Designing a minibinder against a bacterial ABM domain-containing protein

Target sequence: MSPPSPPCYAVIFVSKQSAQKDGYEETAEHMLELAKRQPGFLDVLSVRGENGTGITISYWTDEKAIKAWKDQPEHQQARWQGRTKWYEGYSVQIVKVERAYSL

Starting binder sequence: GVSAREILRRIEEEARKGPNYSPAKINRIKEEFRKVAEKFSEEELEELRQAVERFLEEAGENPGVAFNLLEDIEEALAEARAR

Structure prediction before any mutation:
Amino acid sequence: MSPPSPPCYAVIFVSKQSAQKDGYEETAEHMLELAKRQPGFLDVLSVRGENGTGITISYWTDEKAIKAWKDQPEHQQARWQGRTKWYEGYSVQIVKVERAYSL
Amino acid sequence: GVSAREILRRIEEEARKGPNYSPAKINRIKEEFRKVAEKFSEEELEELRQAVERFLEEAGENPGVAFNLLEDIEEALAEARAR
């Protein structure tokens, strides 16, 4: 699996899932598909461990693309549901990828 | 530019409207905040955060743009604390 070539930006989303999972998987799948159609989207990787810890890394051409995705109405609603219902906690890091290599 | 006190006043004005708030006005507040957030102290940002959280409690089912503003403030807080 190869990351996008620099320069690019990544959003690292780490979360812990709550016991309230109603609607989560359907919405998460929809958000992934919607993200793929956003201007500036490059790639996404998402995993969730058995203990409920999830890591999603999305890659974007620039910070403007990240901000536009944050402003997207369906994404706004999904993030609100995440904050109030689906996650016990989460963190977001926005990073510039300056160098990359892969096997 | 726009002060933290003025942004706070505008947030509180919309919050008093409850479900009748204007999403367009909140979006304008968000855009103004983004232009000047780096000038604000941690204390000012925390006050703004609390005001938006109070607003979110009253905004109804789909608070969309108000939640975006909250997230912008939280990001600015993290940056202020890192300096």
């Amino acid at each position: 699996m190869s990351p996008p070539s620099p320069p690019c930006y990544a959003v690292i989303f780490v979360s812990k899932q709550s016991a309230q999972k109603d609607g989560y998987e359907e919405t998460a799948e929809h958000m992934l598909e919607l993200a793929k159609r956003q201007p500036g989207f490059l790639d996404v990787l998402s995993v969730r461990g058995e203990n409920g810890t999830g890591i999603t890394i999305s890659y974007w051409t620039d910070e403007k693309a990240i901000k536009a995705w944050k402003d997207q109405p369906e994404h706004q609603q999904a993030r609100w549901q995440g904050r109030t219902k689906w996650y016990e906690g989460y963190s977001v890091q926005i990073v510039k990828v300056e160098r990359a290599y892969s096997l | 530019g726009v002060s933290a006190r003025e942004i706070l006043r505008r947030i509180e004005e919309e919050a008093r409207k409850g479900p009748n708030y204007s999403p367009a006005k909140i979006n304008r507040i968000k855009e103004e905040f983004r232009k000047v957030a780096e000038k604000f102290s941690e204390e000012e940002l925390e006050e703004l955060r609390q005001a938006v959280e109070r607003f979110l409690e009253e905004a109804g089912e789909n608070p969309g743009v108000a939640f975006n503003l909250l997230e912008d403030i939280e990001e600015a807080l993290a940056e202020a604390r890192a300096r």

All structures and binding outcomes here are computed predictions, and none has been measured.

1. The binder's loop residue N62 only grazes target Q77. Is binding impaired by N62H? Result: No, it is predicted to be preserved. Histidine grazes Q77 too, which may be why little changes, although binder N68 stops resting against target K70. The starting design remains the template, the best design so far, on which each candidate is built and judged.

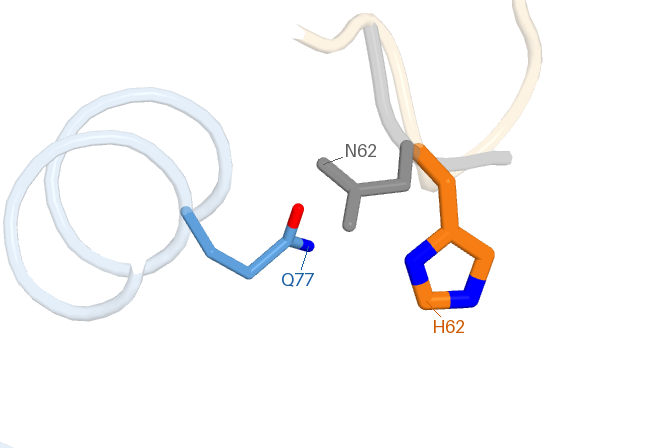
N62H beside target Q77, with the old side chain gray, the new one orange and target residues blue. Dashes in these pictures mark polar contacts in a single prediction; the description keeps to bonds found in a majority of the models.

2. In the same loop, binder P63 lies against target W80. After P63A, how well does the candidate bind? Result: Better than before, by prediction, and it becomes the template. Alanine keeps the W80 contact, the backbones of binder E61 and G64 gain hydrogen bonds to target Q77, and binder R34 settles against target K67. Removing the rigid proline probably lets the loop fit more closely.

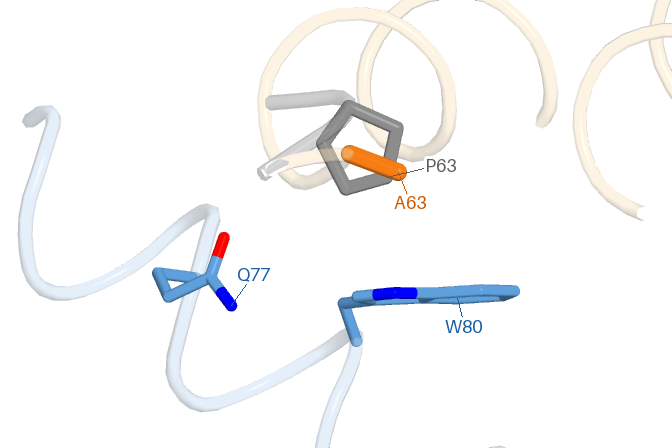
P63A with target Q77 and W80.

3. On binder helix 4, E71 forms a salt bridge with target R79, while E75 brushes target I94. How does E71H+E75R compare with the template in affinity? Result: It is predicted to fall far short, and no reliable bound arrangement emerges. Losing acidic side chains near a basic surface is a plausible cause, though the two replacements cannot be judged separately.

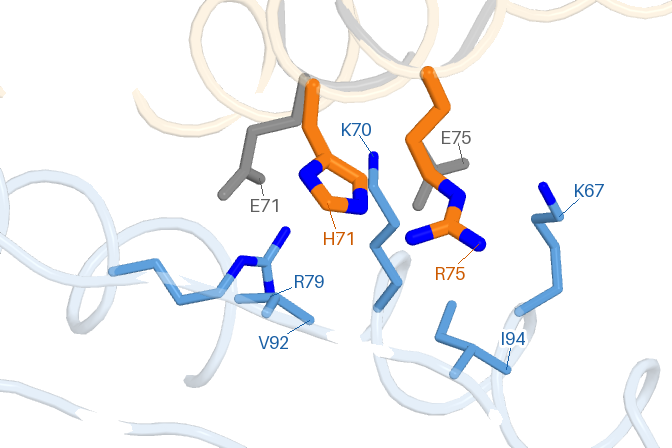
E71H+E75R laid onto the template's pose, with target K67, K70, R79, V92 and I94.

4. Neither R5 on binder helix 1 nor E31 on helix 2 touches the target consistently. Does R5E+E31R compromise recognition? Result: No, modelled recognition improves, and both replacements enter the template. The new residues make no lasting contact either, so the contacts do not explain the gain.

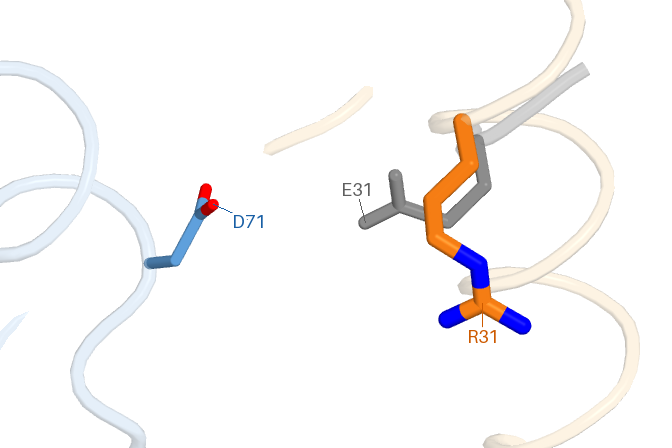
E31R with target D71.

5. Binder V65, early in helix 4, has only a glancing contact with target Q76. Suppose V65A were present: would this be a poorer binder? Result: Yes, it is expected to be poorer. Alanine still skims Q76, but binder N68 loses its hydrogen bond to that residue. Valine may help hold these neighbours in position, and it stays.

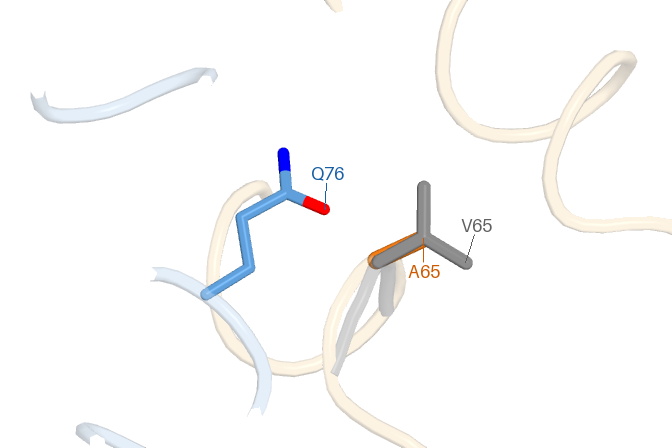
V65A with target Q76.

6. L56 on binder helix 3 rests on target W80, and N68 on helix 4 hydrogen-bonds to target K70, D71, Q76 and R79. Is binding impaired by L56Y+N68E? Result: Yes, the predicted impairment is severe, and the binder cannot be placed with confidence. Tyrosine may crowd W80, or glutamate may be repelled by target D71; either could account for the loss.

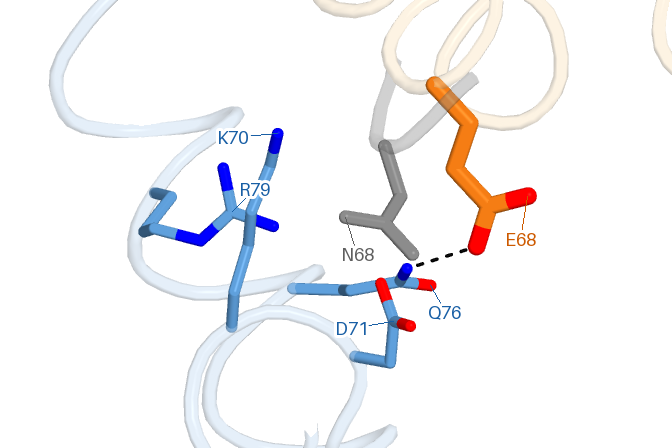
N68E with target K70, D71, Q76 and R79.

7. Binder E61, in the loop, bonds to target Q77 through its backbone, and binder E75 just reaches target I94. After E61V+E75D, how well does the candidate bind? Result: Less well than the template, as computed. Valine keeps the backbone bond, but aspartate has no stable contact, and salt bridges disappear from binder E71 to target K70 and from binder E74 to target R83. Helix 4 may have shifted, through either replacement.

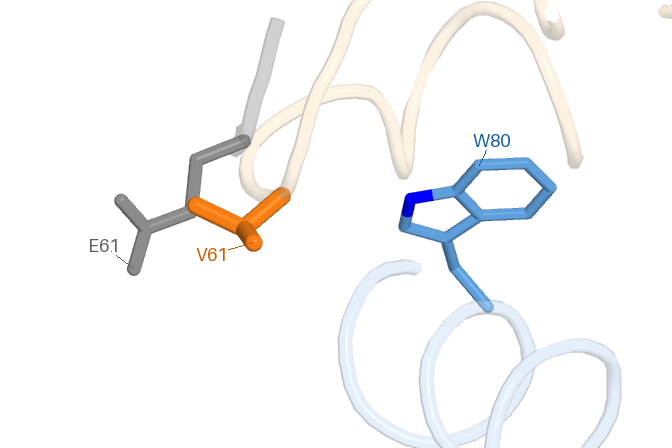
E61V with target W80.

8. R34 on binder helix 2 pairs with target D71, touches target K67 and sits near the like charges of K67 and K70. On helix 4, binder E74 pairs with target R83. How does the affinity of R34Y+E74R compare with the template's? Result: Predicted affinity is far lower. Tyrosine still touches K67, but both salt bridges go, and the new arginine faces positive R83. Binder E71 also loses its bridge to K70. Poorer charge matching probably outweighs the gains elsewhere, such as a bridge from binder D72 to K67.

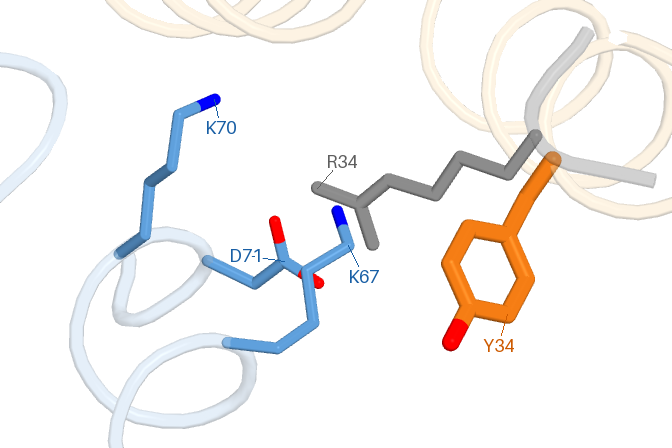
R34Y with target K67, K70 and D71.

9. Binder G64 begins helix 4, its backbone hydrogen-bonded to target Q77. Does G64S compromise recognition? Result: Yes, modelled recognition is badly compromised. Serine touches target Q76, Q77 and W80 and bonds to Q77, yet binder E61 loses its bond to Q77, and binder N68 its side-chain bonds to target K70 and Q76. A side chain here seems to disturb more than it adds.

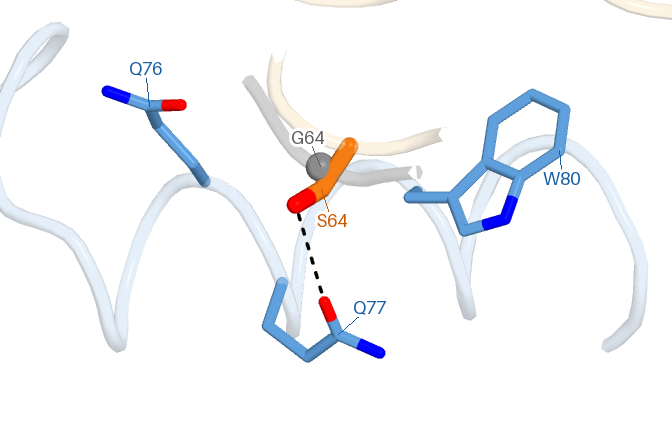
G64S with target Q76, Q77 and W80.

10. On binder helix 4, F67 nestles among target R79, W80 and R83, while E75 lightly touches target I94. Would F67Q+E75G make a poorer binder? Result: Yes, a far poorer one by prediction, with no dependable bound structure. Glutamine gives up the aromatic surface and glycine tends to loosen helices, so both may contribute.

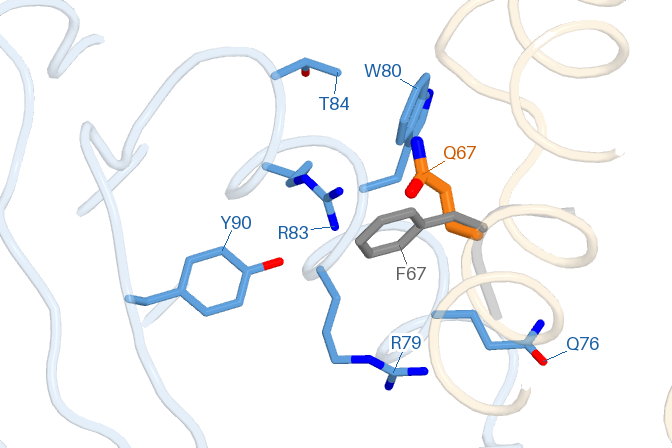
F67Q laid onto the template's pose, with target Q76, R79, W80, R83, T84 and Y90.

11. Recall that binder G64 bonds to target Q77, and binder N68 to target K70, D71, Q76 and R79. Is binding impaired by G64Y+N68S? Result: Yes, predicted binding is impaired. Tyrosine lies across Q76, Q77 and W80, serine reaches only Q76, and binder E61 again loses its bond to Q77. Binder E75 replaces E71 as the salt-bridge partner of target K70. Lost hydrogen bonds are the likely cost, but the contacts do not explain why it is milder than with G64S.

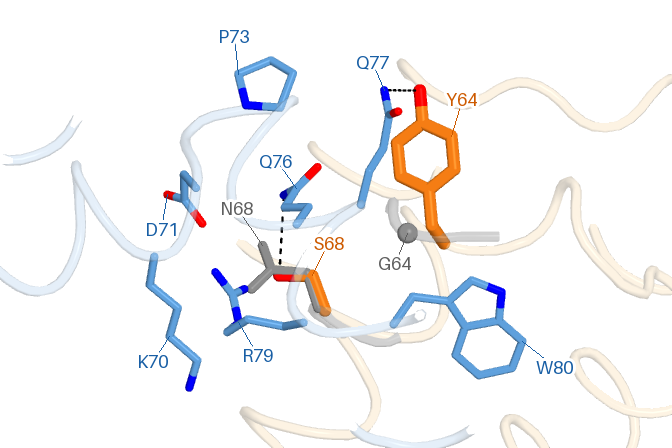
G64Y+N68S with target K70, D71, P73, Q76, Q77, R79 and W80.

12. One helical turn beyond binder N68 and its hydrogen-bond network, binder D72 forms a salt bridge with target K70. After N68Q+D72Q, how well does the candidate bind? Result: Much less well than before, as modelled. Of the new glutamines, Q68 holds only target Q76 and Q72 has no steady partner; binder K30 also loses its bridge to target D71. The longer amide may fit the network poorly, and the missing charge may matter too.

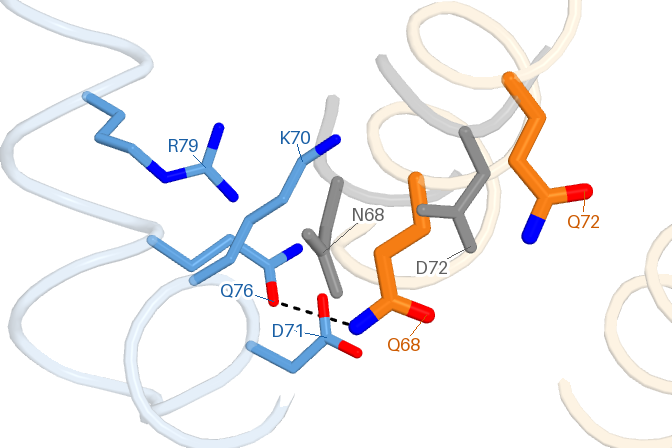
N68Q+D72Q with target K70, D71, Q76 and R79.

13. The ring of binder F67 lies against target R79, W80 and R83. Where does F67I stand against the template in affinity? Result: Far below it, by prediction. Isoleucine touches the same residues and target Q76 as well, but binder A63 leaves W80 and binder R34 leaves target K67. Being hydrophobic seems insufficient: a flat ring probably suits tryptophan and arginine better than a branched chain does.

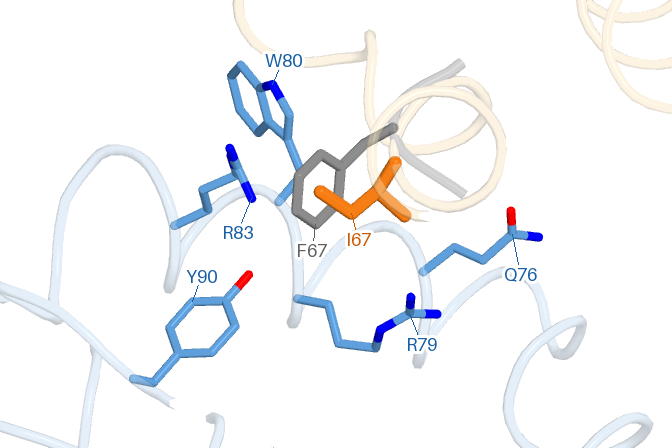
F67I with target Q76, R79, W80, R83 and Y90.

14. E58 on binder helix 3 makes no persistent target contact, whereas binder E74 forms a salt bridge with target R83. Does E58K+E74Q compromise recognition? Result: No, computed recognition improves, and this candidate becomes the template. Neither new residue holds the target steadily, and binder E71 lets go of target K70. The E74 bridge appears dispensable here, but the contacts explain neither the gain nor which replacement brings it.

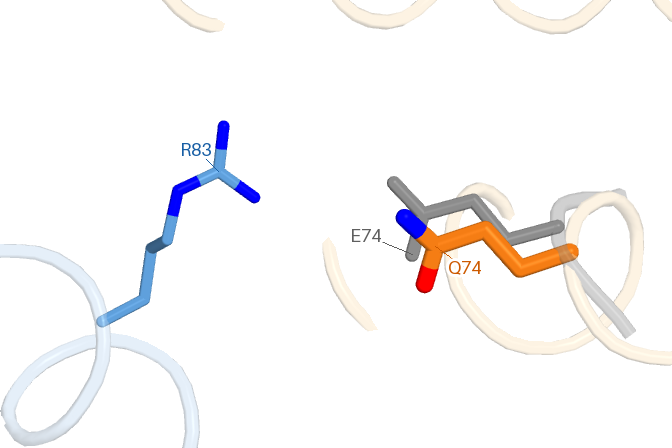
E74Q with target R83.

15. Binder E71 still lies along target R79 and pairs with its charge. Suppose E71D were present: would this be a poorer binder? Result: Yes, it is expected to be much poorer. Aspartate keeps the bridge and touches target K70, which gains a bridge to binder E75 but loses its hydrogen bonds to binder N68. The shorter acid may reach R79 only by distorting its surroundings.

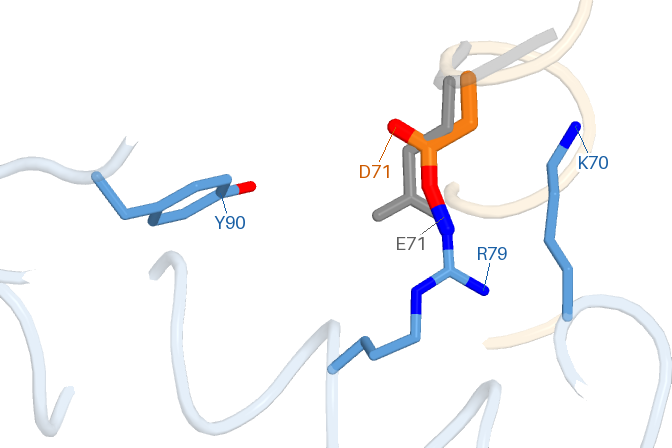
E71D with target K70, R79 and Y90.

16. The template therefore keeps binder E71 paired with target R79. Is binding impaired by E71K? Result: Yes, predicted binding is greatly impaired, and no trustworthy placement is found. Lysine probably meets repulsion from target R79 and K70.

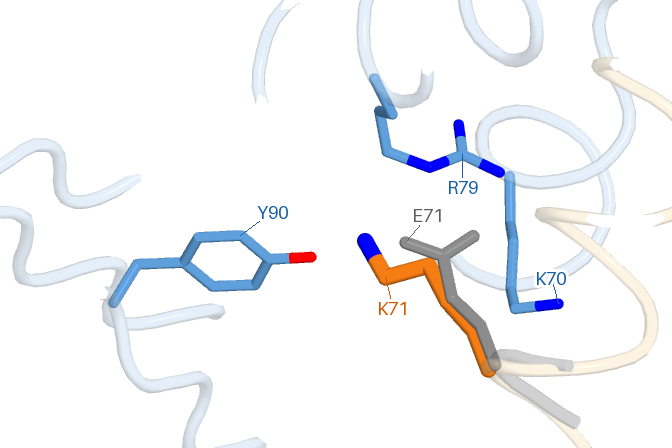
E71K laid onto the template's pose, with target K70, R79 and Y90.

The best design overall is candidate 14, which carries R5E+E31R+E58K+P63A+E74Q. It is predicted to bind far better than the start, with a confidently modelled interface.

Final binder sequence: GVSAEEILRRIEEEARKGPNYSPAKINRIKREFRKVAEKFSEEELEELRQAVERFLEKAGENAGVAFNLLEDIQEALAEARAR

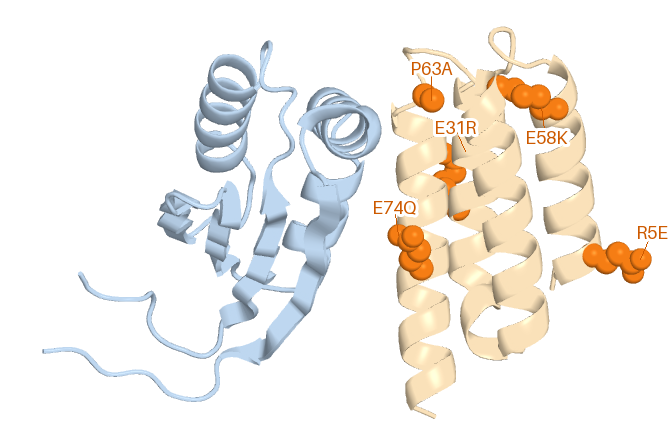
The final complex, with the target pale blue, the binder pale orange and side chains that differ from the start as orange spheres.

What, then, does this target want from a binder? The predictions favor an interface carried by helix 4: an aromatic F67 against target R79, W80 and R83; the short amide of N68 among target K70, D71, Q76 and R79; and a glutamate, E71, with both the charge and the reach for target R79. Leading into that helix, they favor alanine over proline at binder position 63, glycine at 64, and valine over alanine at 65.

Around this core, binder L56 rests on target W80, and the loop backbone bonds to target Q77 and W80. Binder K30 and R34 pair with target D71, while binder E53, D72 and E75 pair with target R83, K70 and K67 respectively. None of these side chains is tested alone, so their individual worth is uncertain.

The predictions argue against positive charges facing target R79 or R83, against losing the ring at binder position 67, and against adding contacts at the expense of the hydrogen bonds around binder N68. They also leave room for gains from residues that do not steadily touch the target at all.